Interviewer: The target is a GFA family protein from Ilumatobacter.

Target sequence: MARATNGSCLCGGVRYRVDGPLRDVLQCHCHRCQKVTGNFMAASGAPLAAITFDAESTLTWYSPADDPNVAYGFCARCGSSLFWRLVDQGDDDVHVSICAGTFDDAEGLRTTEIWFAEQAAAHTPLDPTIARSTDR

Starting nanobody, numbered sequentially: QVQLQESGGGLVQAGGSLRLSCAASGSTSRILGMGWYRQAPGKEREFVAGINYQGNTDYADSVKGRFTISRDNDTVYLQMNSLKPEDTAVYYCAAGYGMGTRINEDSAYWGQGTQVTVSS

Structure prediction before any mutation:
């Protein structure tokens, strides 16, 4: 079964393809994800090995000084938030969170979890039918 | 921790060639990209060449066609052909956790540098 999902930032300076299945979307409402995206992070994901770049010249990364094992990937030209990952996951099967809004076609993706609901912005309604996690 | 050790620098006549090597050791599983930067006296450090975990490469315009970056596991190489006096600089190996061919300099691991001097 061959599946490929293409995605990009707004300007096209970052273009990627994910081969194989995507993780269901989780919404991360932590304060960092709010600042990075201007909202919350709607994150799908895939193994690092499944992600192939057709363009990456504008891809850059930010790690907060108080948590350097966290890295946010974004386009330096247009500002699109693209990726989140742990720099060191301590195992061989490294996974990358992918901002679902950067997929060219997200048909079939479902949101199955809300993380850090207690940090959510007051203006953001939370779907009560989606499972909540208090695990930070 | 990641340690980077460069080798291969030296003095060469214009038109000549050199091959730089950089071996990474330590916690190398976090390295996705490796590359070369250079700094001439009185100038800012500048990108030369980069290679990511999938083998994609990128080059500064000033070296394209003359320099070739390659990678074998945790060792990166820079083949420098048709060297010019303007290529004289300290060459630094860099490694990072980003997925692209450009290393994010603020979070990069750096080698000590190796001098390349091209005489006319």
């Amino acid at each position: 079964m061959a599946r490929a999902t293409n995605g990009s930032c707004l300007c096209g300076g970052v273009r990627y393809r994910v081969d194989g299945p995507l993780r269901d979307v989780l919404q991360c409402h932590c304060h960092r994800c709010q600042k990075v995206t201007g909202n919350f992070m709607a994150a799908s994901g895939a193994p690092l090995a499944a992600i192939t770049f057709d363009a990456e010249s504008t891809l850059t990364w930010y790690s907060p000084a108080d948590d350097p094992n966290v890295a946010y990937g974004f386009c330096a030209r247009c500002g699109s938030s693209l990726f989140w990952r742990l720099v060191d996951q301590g195992d061989d099967d490294v996974h990358v969170s992918i901002c679902a809004g950067t997929f060219d076609d997200a048909e079939g993706l479902r949101t199955t979890e809300i993380w850090f609901a207690e940090q959510a912005a007051a203006h953001t309604p939370l779907d009560p039918t989606i499972a909540r996690s208090t695990d930070r | 921790q990641v340690q980077l050790q460069e080798s291969g620098g030296g003095l060469v006549q214009a038109g000549g060639s050199l091959r730089l090597s950089c071996a990474a050791s330590g916690s190398t599983s976090r390295i996705l990209g490796m590359g070369w930067y250079r700094q001439a006296p009185g100038k800012e450090r500048e990108f030369v060449a980069g290679i990511n975990y999938q083998g994609n490469t990128d080059y500064a315009d000033s070296v394209k066609g003359r320099f070739t970056i390659s990678r074998d596991n945790d060792t990166v190489y820079l083949q420098m052909n048709s060297l010019k006096p303007e290529d004289t600089a300290v060459y630094y190996c860099a490694a990072g956790y980003g997925m692209g061919t450009r290393i994010n300099e603020d979070s990069a691991y750096w080698g000590q540098g190796t001098q390349v001097t091209v005489s006319s």

Designer: All structures and outcomes here come from computational prediction, not from laboratory measurement.

Interviewer: What do Arg30Phe and Tyr97Arg do to the nanobody?

Designer: Predicted binding is much weaker, with no reliable pose. Phenylalanine cannot keep Arg30's salt bridge to the target's Asp88. Tyr97, in CDR3, rests against the target's Trp61, Ala71 and Val87, a largely nonpolar patch that may suit arginine poorly. Either change could be responsible.

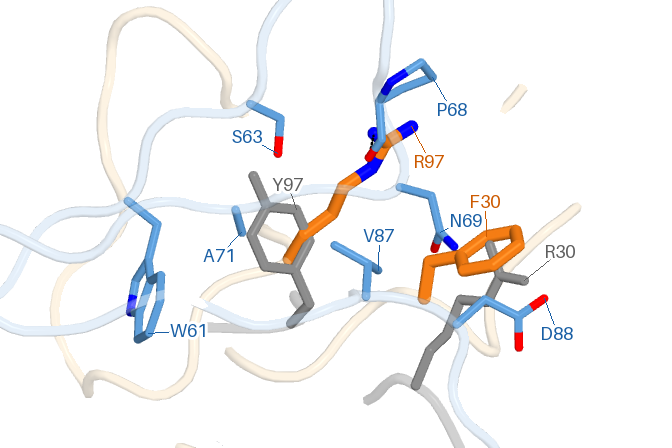
Arg30Phe and Tyr97Arg near the target's Trp61, Val87 and Asp88, with old side chains gray, new ones orange and target residues blue. In every panel, a dashed line is a polar contact in that particular model; the text follows the consensus of the predictions, so the two can differ.

Interviewer: And Gln54Trp, in CDR2?

Designer: It is predicted to diminish binding sharply. Gln54 hydrogen-bonds to the target's backbone at Ile51 and Phe53. Tryptophan is bulkier and lacks that amide, which may explain why the placement becomes uncertain.

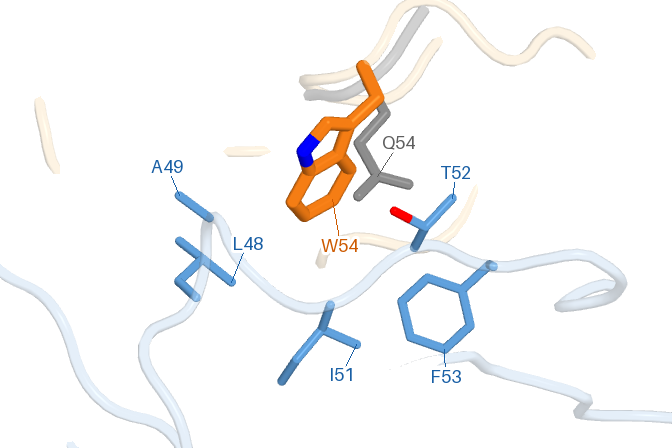
Gln54Trp, overlaid on the parent's pose, beside the target's Ile51, Thr52 and Phe53.

Interviewer: What about Ser29Arg, in CDR1?

Designer: Predicted binding is stronger. Ser29 has no consistent contact, whereas arginine reaches the target's Asp88 and forms a salt bridge. That loop also carries Asp91 and Asp92, so a positive charge plausibly suits it. This design becomes the parent.

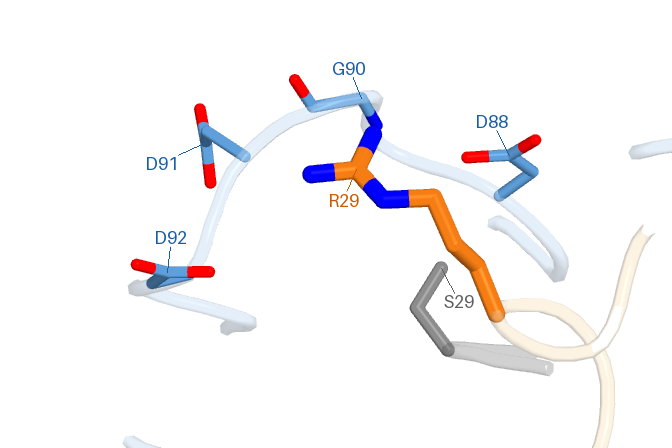
Ser29Arg beside the target's Asp88, Asp91 and Asp92.

Interviewer: How do Leu32Phe and Gln54Arg fare?

Designer: The pair is predicted to be strongly deleterious. In the parent, Leu32 lies against the target's Leu48 and Arg85, and Gln54 bonds to the backbone of its Ala49 and Ile51. Larger side chains may crowd these sites, but no dependable pose shows whether they do.

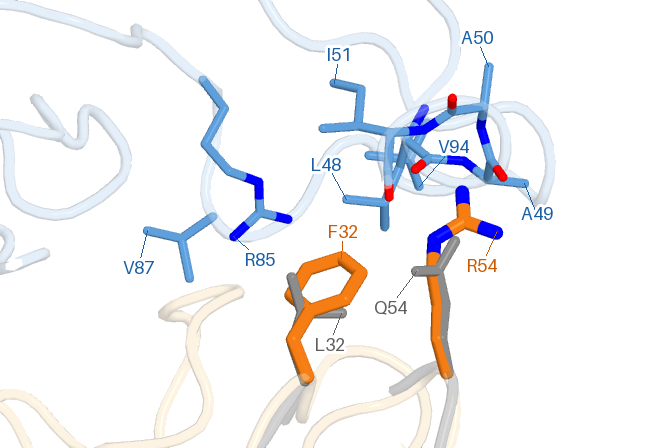
Leu32Phe and Gln54Arg, overlaid on the parent's pose, near the target's Leu48, Ile51 and Arg85.

Interviewer: Suppose the change is Arg29Tyr?

Designer: Predicted binding is far weaker, and the docking is uncertain. Uncharged tyrosine cannot form the salt bridge with the target's Asp88, which suggests that arginine offers more than size.

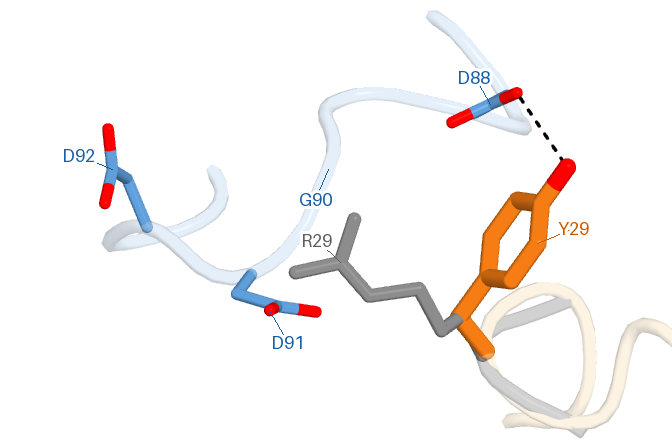
Arg29Tyr near the target's Asp88 and Gly90.

Interviewer: What happens with Asn56Arg and Thr101Ser?

Designer: Together they are predicted to boost binding. Asn56, in CDR2, only grazes the target's Phe53. Arginine packs against the target's Phe53 and Glu56, makes a salt bridge with that glutamate, and hydrogen-bonds to the backbone of Phe53 and Asp54. In CDR3, Ser101 keeps threonine's hydrogen bonds to the target's Glu56 but loses the packing. The new contacts point to arginine, though neither change is isolated. Both carry forward.

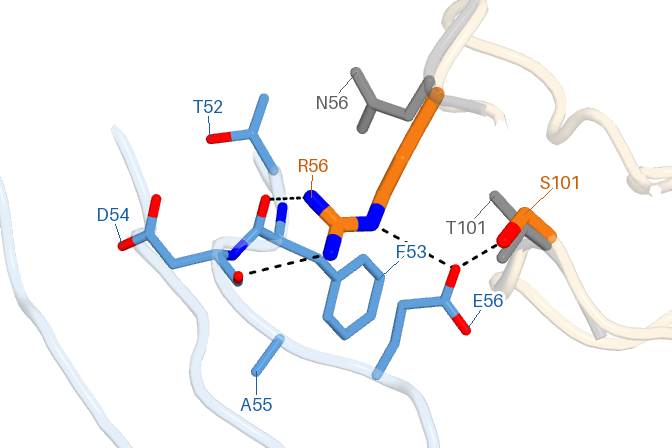
Asn56Arg and Thr101Ser around the target's Phe53, Asp54 and Glu56.

Interviewer: And Arg29Pro with Arg56Met?

Designer: They are predicted to diminish binding greatly, leaving no trustworthy pose. In this parent, Arg29 rests against the target's Asp88 and Gly90, and proline may distort CDR1. Methionine is long and flexible but cannot reproduce Arg56's salt bridge or backbone bonds.

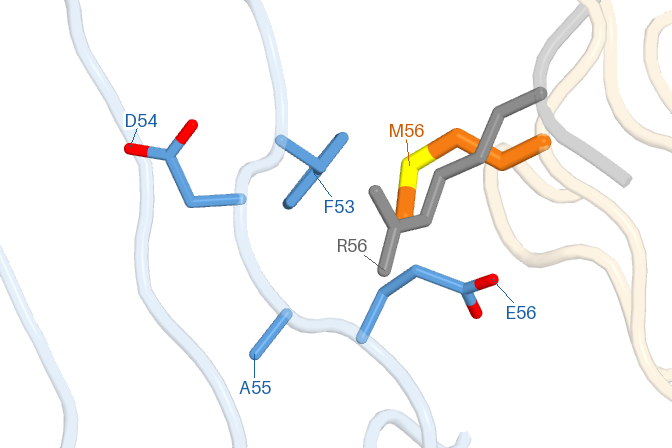
Arg56Met beside the target's Phe53, Asp54 and Glu56.

Interviewer: What comes of Leu32Gly and Tyr53Trp?

Designer: Much weaker predicted binding. The nanobody's Leu32 and Tyr53 both touch the target's Leu48, and Tyr53 bonds to the backbone of Leu48 and Ile51. Glycine removes a packing side chain, while tryptophan trades the hydroxyl for a larger ring system. Either might account for the unreliable pose.

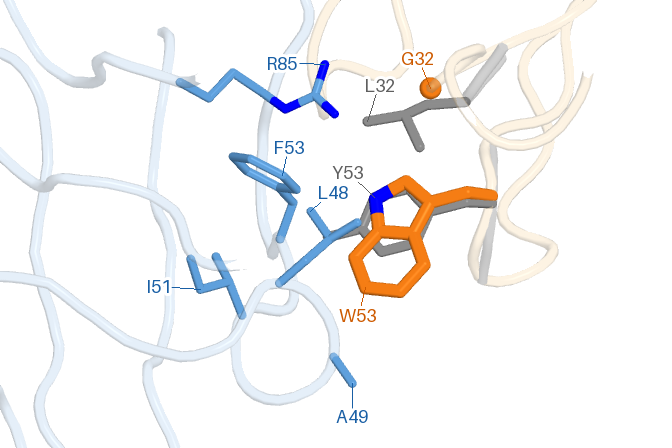
Leu32Gly and Tyr53Trp, overlaid on the parent's pose, near the target's Leu48, Ile51 and Arg85.

Interviewer: How about Arg56Phe and Tyr97Val?

Designer: These are predicted to be highly deleterious, with no clear placement. Phenylalanine gives up Arg56's charge pairing with the target's Glu56. Valine is nonpolar but may be too short to span the target's Trp61, Ala71 and Val87 as tyrosine does.

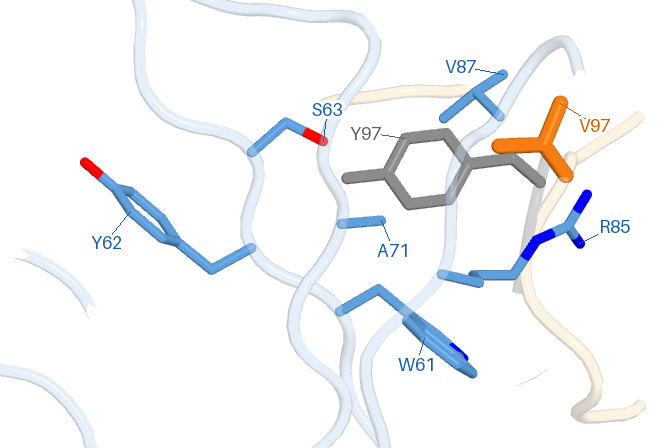
Tyr97Val near the target's Trp61, Ala71 and Val87.

Interviewer: And Tyr97Met with Asn104Gly?

Designer: Predicted binding is again far weaker, and the pose is unresolved. Methionine offers reach without Tyr97's flat ring, and glycine removes the side chain of Asn104, which hydrogen-bonds to the target's Thr60. This round cannot separate the two effects.

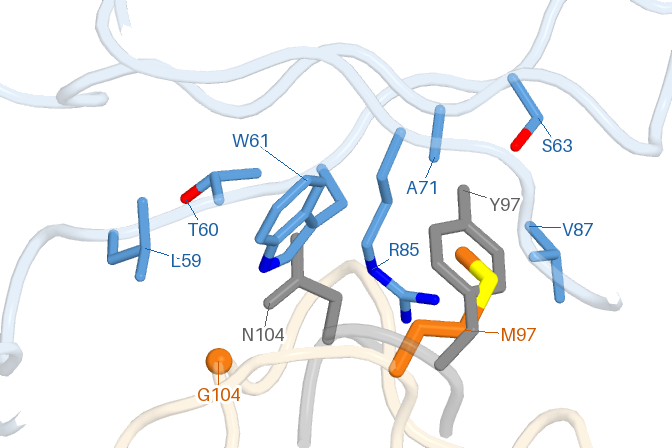
Tyr97Met and Asn104Gly near the target's Thr60, Trp61 and Val87.

Interviewer: What do Arg29Glu and Gly100Ala do?

Designer: They are predicted to diminish binding markedly. Glu29 puts a negative charge near the target's Asp88 and Asp91, so repulsion is a likely cause. Ala100 packs against the target's Glu56, which glycine only brushes. Elsewhere, Arg30 gains a salt bridge to the target's Asp88, while Leu32 and Met99 lose contact with its Arg85.

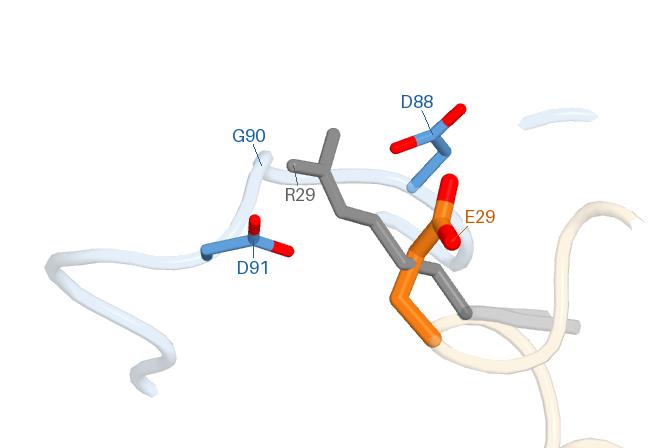
Arg29Glu beside the target's Asp88, Gly90 and Asp91.

Interviewer: What about Met99Phe, in CDR3?

Designer: That change is predicted to be very deleterious. Met99 nestles among the target's Leu48, Ile51, Phe53, Trp61, Phe83, Arg85 and Val96. A flexible chain can adapt to this mostly hydrophobic pocket where a rigid ring may not, although the variant yields no convincing pose to confirm a clash.

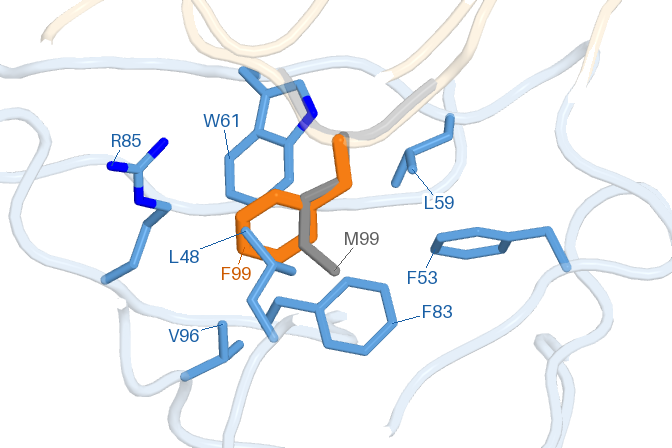
Met99Phe among the target's Leu48, Phe53, Trp61 and Val96.

Interviewer: And Leu32Phe with Gln54Arg, on the current parent?

Designer: Predicted binding is much weaker here too. Leu32's packing and Gln54's backbone bonds are at stake as before, and the complex is again poorly defined. Having Arg56 and Ser101 does not rescue the pair.

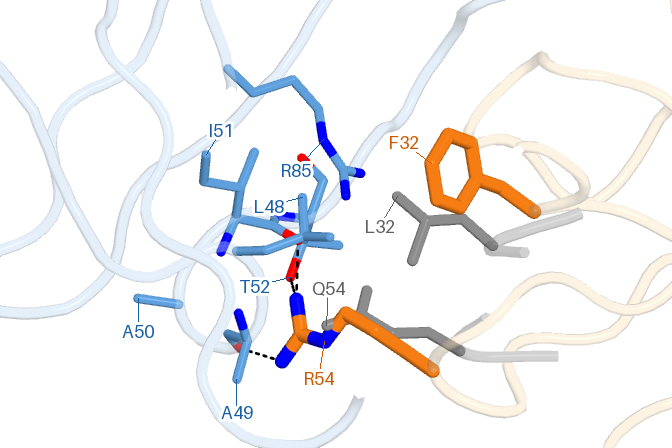
Leu32Phe and Gln54Arg near the target's Leu48, Ala49, Ile51 and Arg85.

Interviewer: How do Gly100Asn and Asn104Gly turn out?

Designer: They are predicted to be beneficial, and both enter the parent. Where glycine hardly touches the target, Asn100 packs against its Glu56 and Leu59 and hydrogen-bonds to Trp61 and the Leu59 backbone. These contacts may outweigh several costs. Gly104 has no lasting contact, Gln54 and Arg56 lose their backbone bonds to the target's Ile51 and Asp54 respectively, and the nanobody's Asp58 sits near the target's like-charged Glu56.

Since Gly104 is tolerated here, Tyr97Met looks the likelier cause of the earlier setback with that pair.

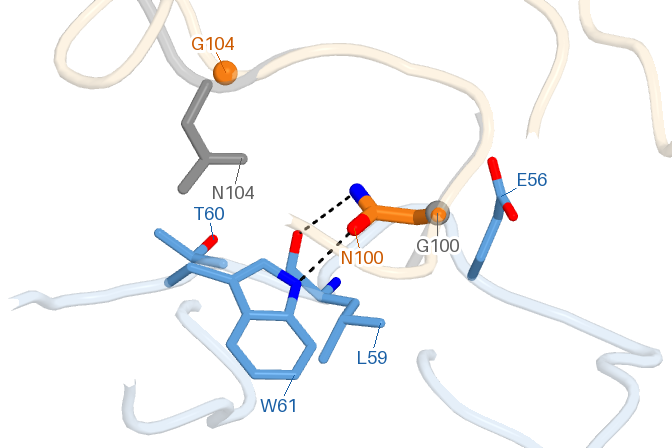
Gly100Asn and Asn104Gly beside the target's Glu56, Leu59, Thr60 and Trp61.

Interviewer: What happens with Arg29Ser and Arg56Ser?

Designer: Predicted binding is far weaker, with no credible pose. In the parent, Arg29 pairs with the target's Asp88 and bonds to its Gly90 backbone, while Arg56 pairs with its Glu56. Short, neutral serines can make neither salt bridge.

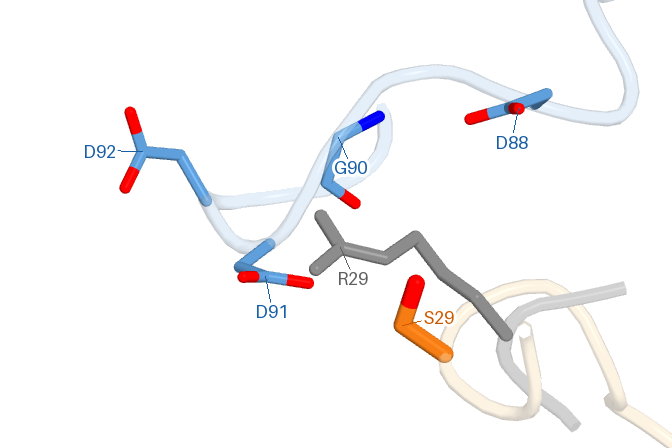
Arg29Ser near the target's Asp88, Gly90 and Asp91.

Interviewer: And Arg29Ser with Gly98Ser?

Designer: This combination is predicted to diminish binding severely, leaving the placement in doubt. Serine again forfeits the bridge to the target's Asp88. Gly98 only skims the target's Trp61, but a side chain there might crowd it or reshape CDR3. The contacts don't settle which matters more.

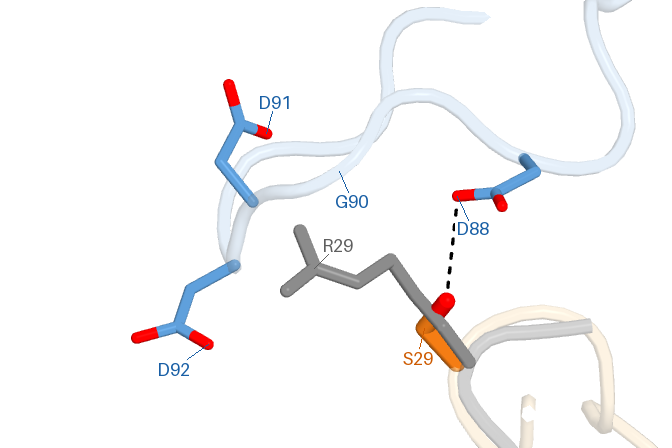
Arg29Ser beside the target's loop from Asp88 to Asp92.

Interviewer: What about Tyr97Asp and Gly98Asp?

Designer: They are predicted to be strongly deleterious, and no stable placement emerges. They remove the tyrosine ring and add negative charges where the parent meets the target's Trp61, Ala71 and Val87. Burying carboxylates there would probably be costly.

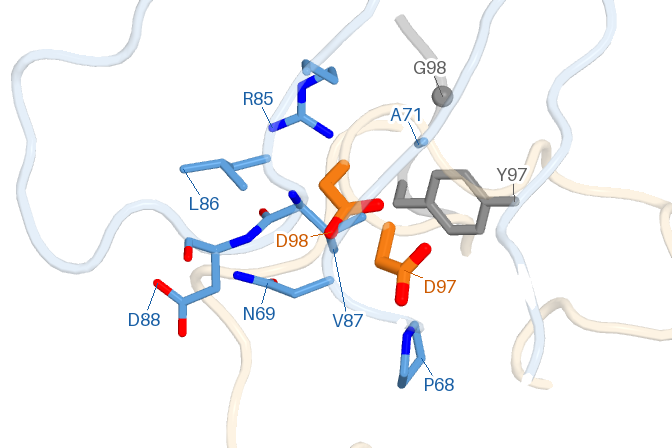
Tyr97Asp and Gly98Asp, overlaid on the parent's pose, near the target's Ala71, Arg85 and Val87.

Interviewer: And Arg30Tyr with Arg56Tyr?

Designer: Predicted binding is much weaker, and the pose is unreliable. Arg30 lies against the target's Val87 and Asp88, and Arg56 bridges to its Glu56. Tyrosines can pack and hydrogen-bond, but presumably cannot make up for the lost positive charges.

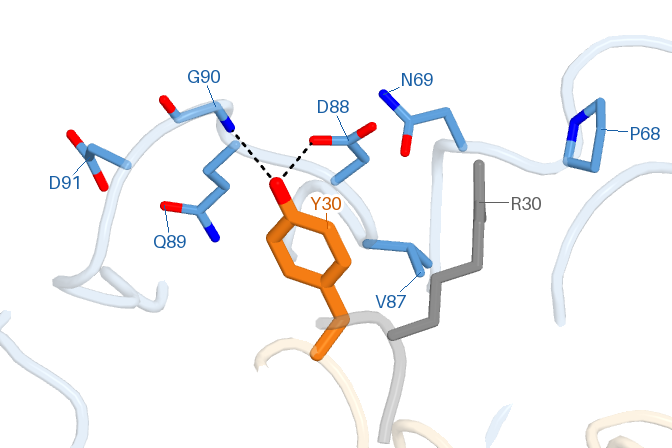
Arg30Tyr near the target's Val87 and Asp88.

Interviewer: Which design is best overall?

Designer: The one carrying Ser29Arg, Asn56Arg, Gly100Asn, Thr101Ser and Asn104Gly. Its predicted binding is much stronger than the starting nanobody's, though the modelled interface is only moderately confident.

Final sequence: QVQLQESGGGLVQAGGSLRLSCAASGSTRRILGMGWYRQAPGKEREFVAGINYQGRTDYADSVKGRFTISRDNDTVYLQMNSLKPEDTAVYYCAAGYGMNSRIGEDSAYWGQGTQVTVSS

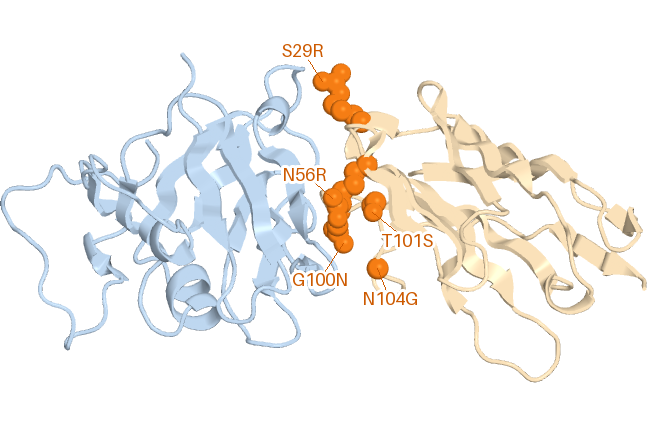
The final complex, with the target pale blue, the nanobody pale orange and side chains that differ from the start as orange spheres.

Interviewer: What does this target want from a binder?

Designer: The predictions favor a hydrophobic center flanked by positive charges. On the nanobody, that means flexible Met99 in the pocket around the target's Phe53 and Trp61, aromatic Tyr97 against its Trp61, Ala71 and Val87, and Leu32 and Tyr53 at its Leu48. Arg29 and Arg30 face the target's Asp88, and Arg56 pairs with its Glu56. Hydrogen bonds from the nanobody's Gln54, Asn100 and Ser101 complete the interface.

They disfavor a ring at nanobody position 99, extra bulk at 54, and giving up the arginines, including for an acid at 29. The case for Arg29, Gln54 and Met99 rests on single changes, while the other preferences are less certain because those positions change only in pairs.